# Fitting a minibinder to the loops of a Bacillales AAA+ ATPase

The site on this AAA+ ATPase domain-containing protein from Bacillales posed a mixed chemical problem. Built largely from loops, it set aromatic and aliphatic side chains among charged groups and backbone amides. A binder had to cover the greasy parts without leaving the polar ones cut off from water and short of partners.

Target sequence: MNSTFFLLSGKPRIGKSTLIKQIIHEIGVDRCGGFYTEEVTNFDDRIGFRCVSMDGESVDIANVESCSATRVGRYGVNVEEFDLFAKDILQGALRTKDIIVIDEIGYMQMFSHSFKKNVQDIFSGNKVVLGTIPLNRHPEMNIINNLKEANIITVDELSRDKIAEWLVREVLNVID

Starting 64-residue minibinder: NISKESLFEILNHLYALMDLGELSYEEAEAIVKEKGYDSVDDIDDDDIDEIFDAFDEFVEEENQ

Here is the predicted structure of the unmutated complex.
Amino acid sequence: MNSTFFLLSGKPRIGKSTLIKQIIHEIGVDRCGGFYTEEVTNFDDRIGFRCVSMDGESVDIANVESCSATRVGRYGVNVEEFDLFAKDILQGALRTKDIIVIDEIGYMQMFSHSFKKNVQDIFSGNKVVLGTIPLNRHPEMNIINNLKEANIITVDELSRDKIAEWLVREVLNVID
Amino acid sequence: NISKESLFEILNHLYALMDLGELSYEEAEAIVKEKGYDSVDDIDDDDIDEIFDAFDEFVEEENQ
Repeated sequence: MNSTFFLLSGKPRIGKSTLIKQIIHEIGVDRCGGFYTEEVTNFDDRIGFRCVSMDGESVDIANVESCSATRVGRYGVNVEEFDLFAKDILQGALRTKDIIVIDEIGYMQMFSHSFKKNVQDIFSGNKVVLGTIPLNRHPEMNIINNLKEANIITVDELSRDKIAEWLVREVLNVID
Repeated sequence: NISKESLFEILNHLYALMDLGELSYEEAEAIVKEKGYDSVDDIDDDDIDEIFDAFDEFVEEENQ
């Protein structure tokens, strides 16, 4: 294994974000930059998605109550707000951290020009990337499809704990 | 003819809807055919916004 890029692939709600949080906790939050994504719920109803940085800053990337003109089904996608968040968080991580967390390199995030540009810049380097990607990817997702070397790990219910242990060791072996 | 930028936008939108369970690929193809195209790849750049609106209207009407 020669690449420092570790990308978790899997179906929605298979637990990719939970797994990312476990790995960050084991490695140490202070060593990581970037962000992860959480569902926003009202009771059992998913009403949106929130991106949370390692420093606790957050943005609702999408919400049913958003007035954004950019929509995906019932969700308004807060592209301008996420664009500013992604620019600040990813540029900061690239400058100051050895490990960059990107959960998710996904469809809603890809509406942001700053997100796409900064992810391309990160993949042009050699820092450790701990990211998540959709299981089904369309042909024009060139940020992912054109990566020559990346460790793509498919997550399922049976393998989650073993993947976490393995990834923590692999990441620490690169940075220590 | 569709530009690469427009193809990215419509595919990204479509796959986001499918990932949320809001629209099937078969439903998307039916909408595209109703607008006069054989497939997503055949959509003219000038019609991209109309197709986006049609996807979103279908999804909104199905949800209420």

All structures and binding effects described here were predicted by computation, not measured. Each mutant was built on the working design, the best so far, and compared with it. Target residues are labelled as such, and all others belong to the binder.

## Helix 1 and the loop that follows it

The first mutant combined A16I with E22D, and predicted affinity rose. In helix 1, A16 had touched target V72 and Y107, and the larger isoleucine also reached target M108 and F111. In the loop, E22 had lacked a steady partner, whereas D22 formed a salt bridge with target R46. Fuller hydrophobic packing and the new charge pair could each have contributed. Both swaps entered the working design.

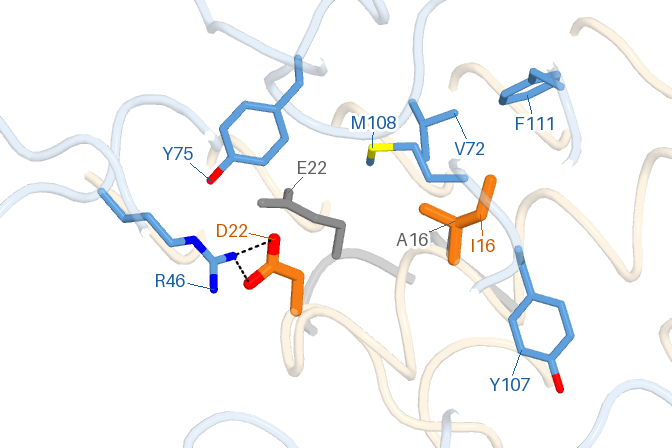
A16I and E22D near target R46, V72, Y107, M108 and F111, with old side chains gray, new ones orange and target residues blue. Each close-up shows one of several predicted models, with close polar atoms joined by dashes; the text counts only contacts that most of the models share.

Y15Q together with L17F gave a far poorer predicted binder. Y15 had lain against target Y107, N136, R137 and H138, and L17 against target V72. The mutant could not be placed reliably on the target, so its contacts were unknown. Losing one broad ring or crowding in another might have been responsible.

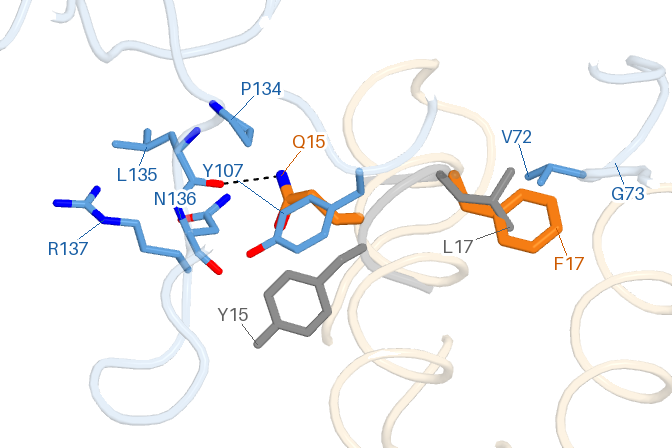
Y15Q and L17F with target V72, Y107, N136 and R137.

Predicted affinity fell sharply with Y15H and D56E. Yet histidine touched the same four target residues as tyrosine had, and E56 in helix 3 kept the hydrogen bond to the backbone of target G73. Binder E60 lost its contact with target R74, but the contacts did little to explain so large a drop.

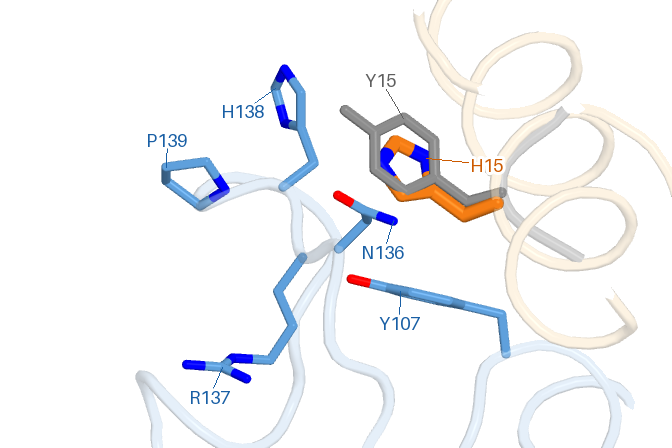
Y15H beside target Y107, N136, R137 and H138.

L20K was expected to hurt binding. Near the end of helix 1, leucine had rested on target F49, Y75 and M108 while its backbone hydrogen-bonded to target R46. Lysine found no lasting contact, and the binder adopted a different pose. A charged amine was probably a poor match for that hydrophobic patch.

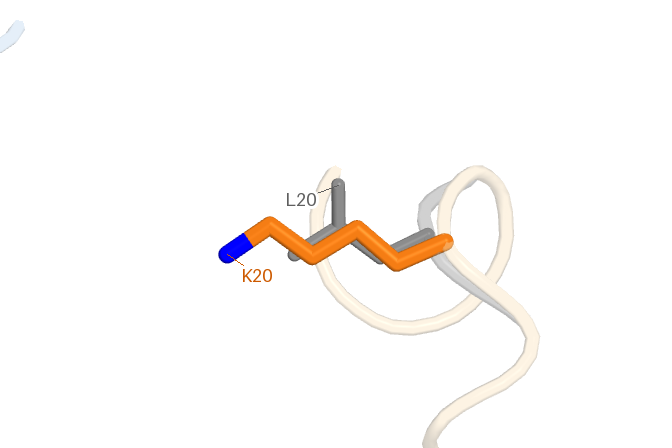
L20K, with the old binder laid onto the new pose.

Pairing K4E with D22Q lowered predicted affinity greatly. K4 had only grazed target E140, while D22 had held the salt bridge to target R46. The binder docked differently, with Q22 hydrogen-bonded to target H138 and E4 to the backbone of target E39, close to that residue's like charge. Losing the bridge may have mattered, though neither swap was tested alone.

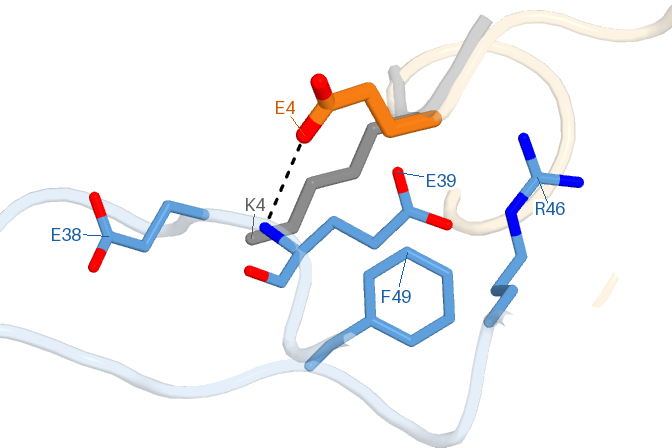
K4E near target E38, E39, R46 and F49, with the old binder laid onto the new pose.

G21Q, in the loop, made a much poorer predicted binder. Glycine had just brushed target P12, whereas glutamine hydrogen-bonded to target R46. The pose shifted: D22 gave up its salt bridge and moved to target P12 and R13, while L17 left target V72 and M18 left target N136. Glycine may have allowed a turn that glutamine strained, and the new hydrogen bond came at the expense of existing contacts.

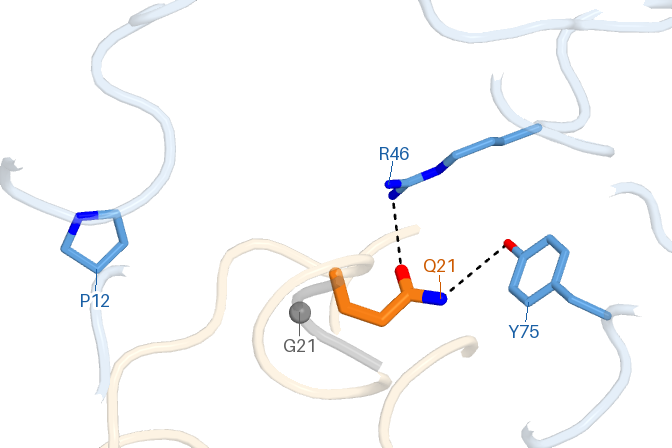
G21Q with target P12, R46 and Y75.

## The face of helix 1 around target Y107 and H138

The double swap L11E and I16E was expected to hurt severely. L11 had leaned on target H138, and I16 had filled the space among target V72, Y107, M108 and F111. No dependable model of the complex emerged. Burying a carboxylate among nonpolar groups is costly, which made position 16 a plausible culprit, but the two effects could not be separated.

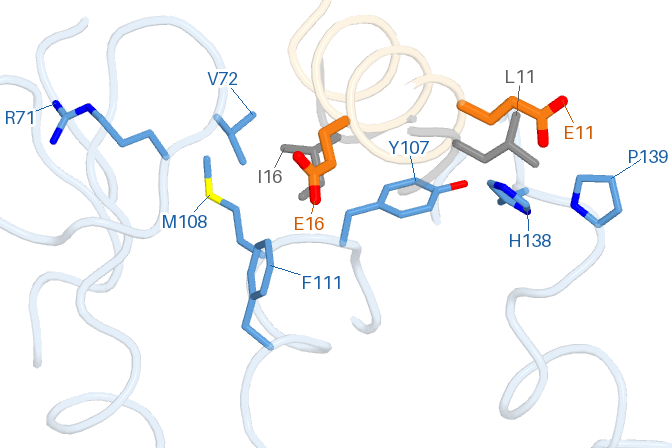
L11E and I16E with target V72, Y107, M108, F111 and H138.

With F8Y and N12Q, predicted affinity rose. N12 had made a hydrogen bond with target H138 involving the backbone. Glutamine, one carbon longer, bonded to the backbone of target Y107 and lay against target Y107 and F111. F8 had touched target H138, E140 and M141; Y8 kept only the methionine, which L11 and Y15 now also reached. The extra reach at position 12 may have helped, though the gain belonged to the pair. Both swaps were carried forward.

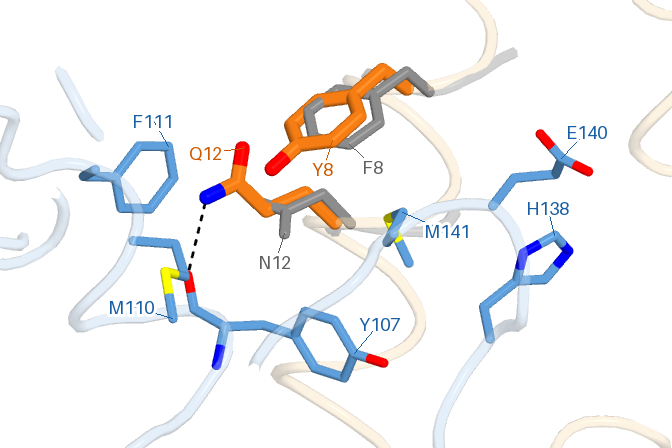
F8Y and N12Q with target Y107, F111, H138, E140 and M141.

Q12Y caused a steep fall in predicted affinity. Tyrosine preserved the hydrogen bond to the backbone of target Y107 and the packing on target Y107 and F111, and even added target M141. These contacts did not account for the loss, although a rigid ring may have fitted less comfortably than a slender amide.

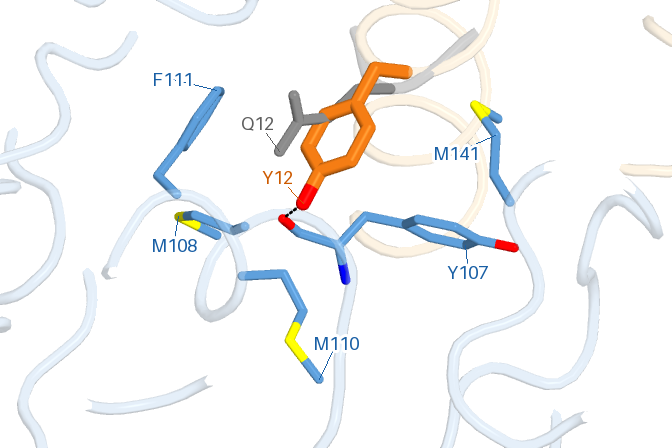
Q12Y among target Y107, M110, F111 and M141.

## Helix 3 and the middle of helix 1

Binding was expected to suffer greatly from D56L. Aspartate had touched target G73 and hydrogen-bonded to its backbone. Leucine, whose side chain cannot form such a bond, made no steady contact, and E60 parted from target R74. A bulky nonpolar group may have been unwelcome beside this loop's polar backbone.

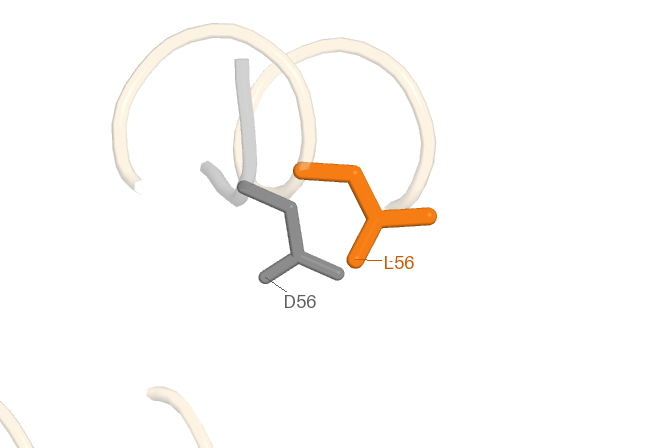
D56L, with the old binder laid onto the new pose.

The mutant carrying L11G and M18A was a far poorer predicted binder. L11 had covered target H138 and M141, and M18 had met target N136. Their small replacements only skimmed target H138 and P12, respectively, and Y15 lost target M141. Reduced packing was a likely cause, and glycine may also have loosened the helix.

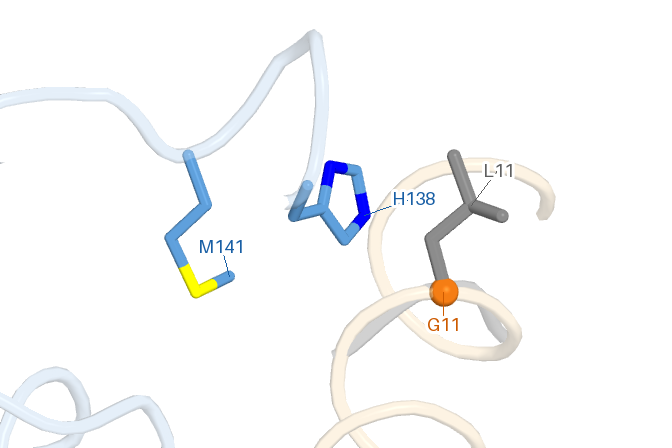
L11G beside target H138 and M141.

I48L left predicted affinity essentially unchanged. Neither isomer at this helix 3 position made steady contact with the target, so the working design kept isoleucine.

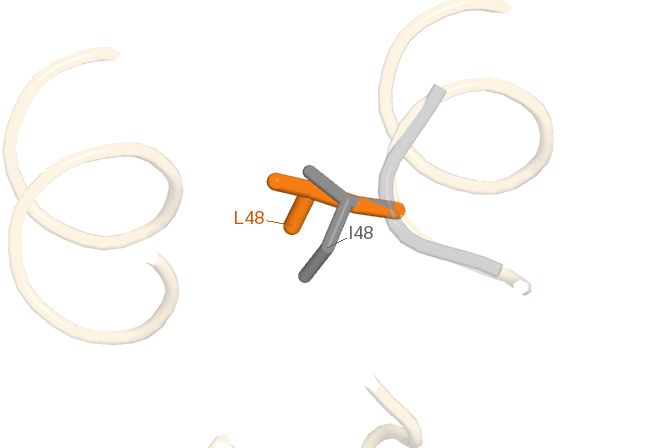
I48L in helix 3 of the binder.

Combining L11R with D56G also made little difference to predicted affinity, and neither swap was kept. Arginine retained leucine's packing on target H138 and M141, adding a hydrogen bond to that histidine and a salt bridge to target E140. G56 lost the hydrogen bond to target G73. A gain may have offset a loss, or both swaps may have been harmless. Either way, aspartate at 56 was dispensable in this combination.

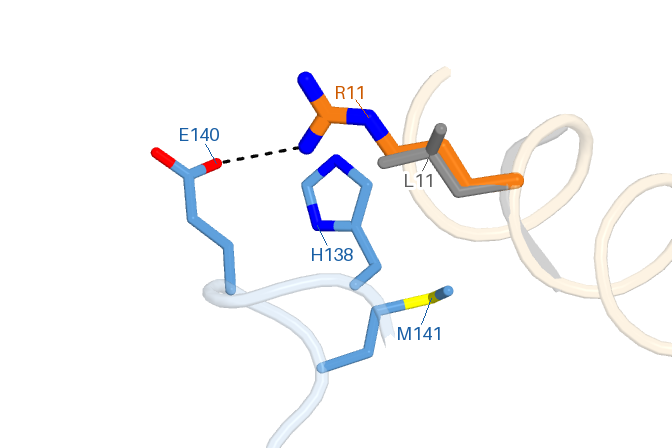
L11R with target H138, E140 and M141.

Y15Q on its own lowered predicted affinity. Tyrosine had spanned target Y107, N136, R137, H138 and M141, while glutamine reached only target Y107 and H138. Together with the earlier mutants at this position, this suggested that the full breadth of the tyrosine ring was useful.

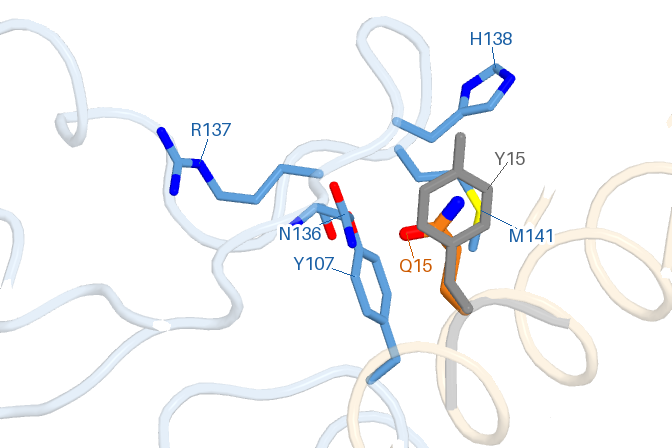
Y15Q with target Y107, N136, R137, H138 and M141.

## Helix 2 and the margins of the interface

A28G, in helix 2, produced a better predicted binder. Neither residue touched the target steadily, and the only contact change was that E60 left target R74. The contacts offered no explanation, and glycine usually destabilizes helices. The swap joined the working design.

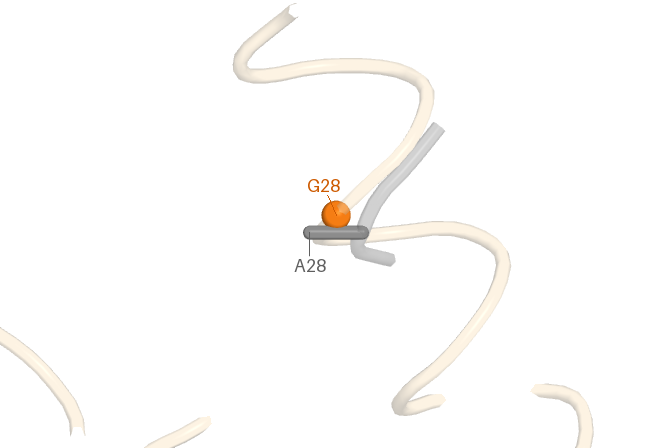
A28G in helix 2 of the binder.

Predicted affinity held about level with E9R and L20I. Position 9 had no steady target partner with either charge. I20, like leucine, packed on target F49 and Y75 and kept the backbone hydrogen bond to target R46, suggesting that either aliphatic shape suited the patch. The working design stayed as it was.

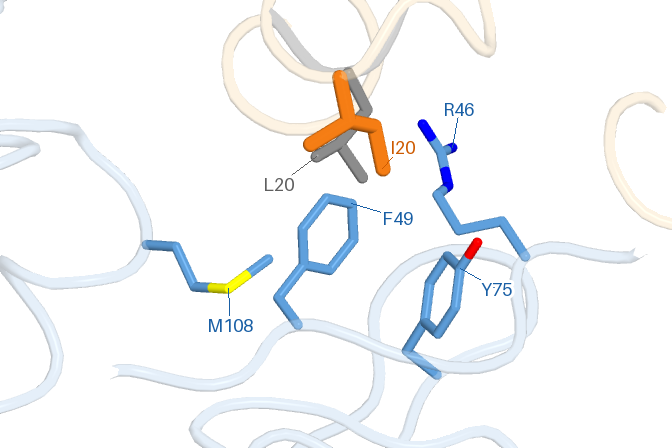
L20I with target R46, F49, Y75 and M108.

L23M with I43V was expected neither to help nor to hurt appreciably. Both were conservative loop swaps without lasting target contact before or after, and neither was adopted.

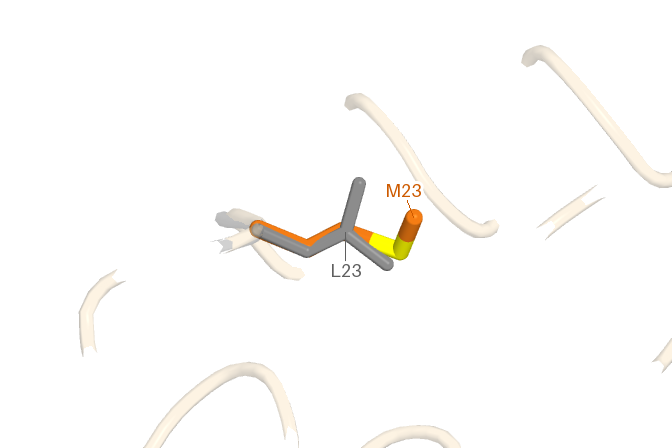
L23M in a loop of the binder.

## The whole interface

The best design carried F8Y, N12Q, A16I, E22D and A28G. It was a far better predicted binder than the start, and its interface was modelled with confidence.

Final sequence: NISKESLYEILQHLYILMDLGDLSYEEGEAIVKEKGYDSVDDIDDDDIDEIFDAFDEFVEEENQ

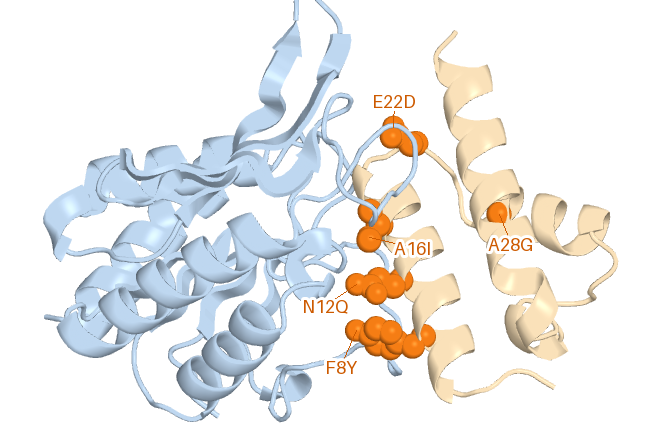
The final complex, with the target pale blue, the binder pale orange and side chains that differ from the start as orange spheres.

The predictions favored a binder that laid helix 1 across the target's hydrophobic groups. They preferred tyrosine at 15, spanning target Y107 and the N136 to H138 loop, and an aliphatic residue at 20, against target F49 and Y75. Isoleucine at 16 filled the space beside target V72, M108 and F111, while glutamine at 12 reached the backbone of target Y107; each arrived with a second swap. Y8 and a long side chain at 11, leucine or possibly arginine, covered target M141.

At the edges, the favored arrangement had glycine at 21, aspartate at 22 paired with target R46, and aspartate at 56 beside target G73, although glycine there was tolerated alongside R11. The predictions argued against lysine at 20, tyrosine at 12, glutamine at 15 or 21, and leucine at 56. Less directly, they discouraged acids at 11 and 16 together, or trimming both 11 and 18. Added contacts were no guarantee of higher predicted affinity, especially when they displaced ones already in place.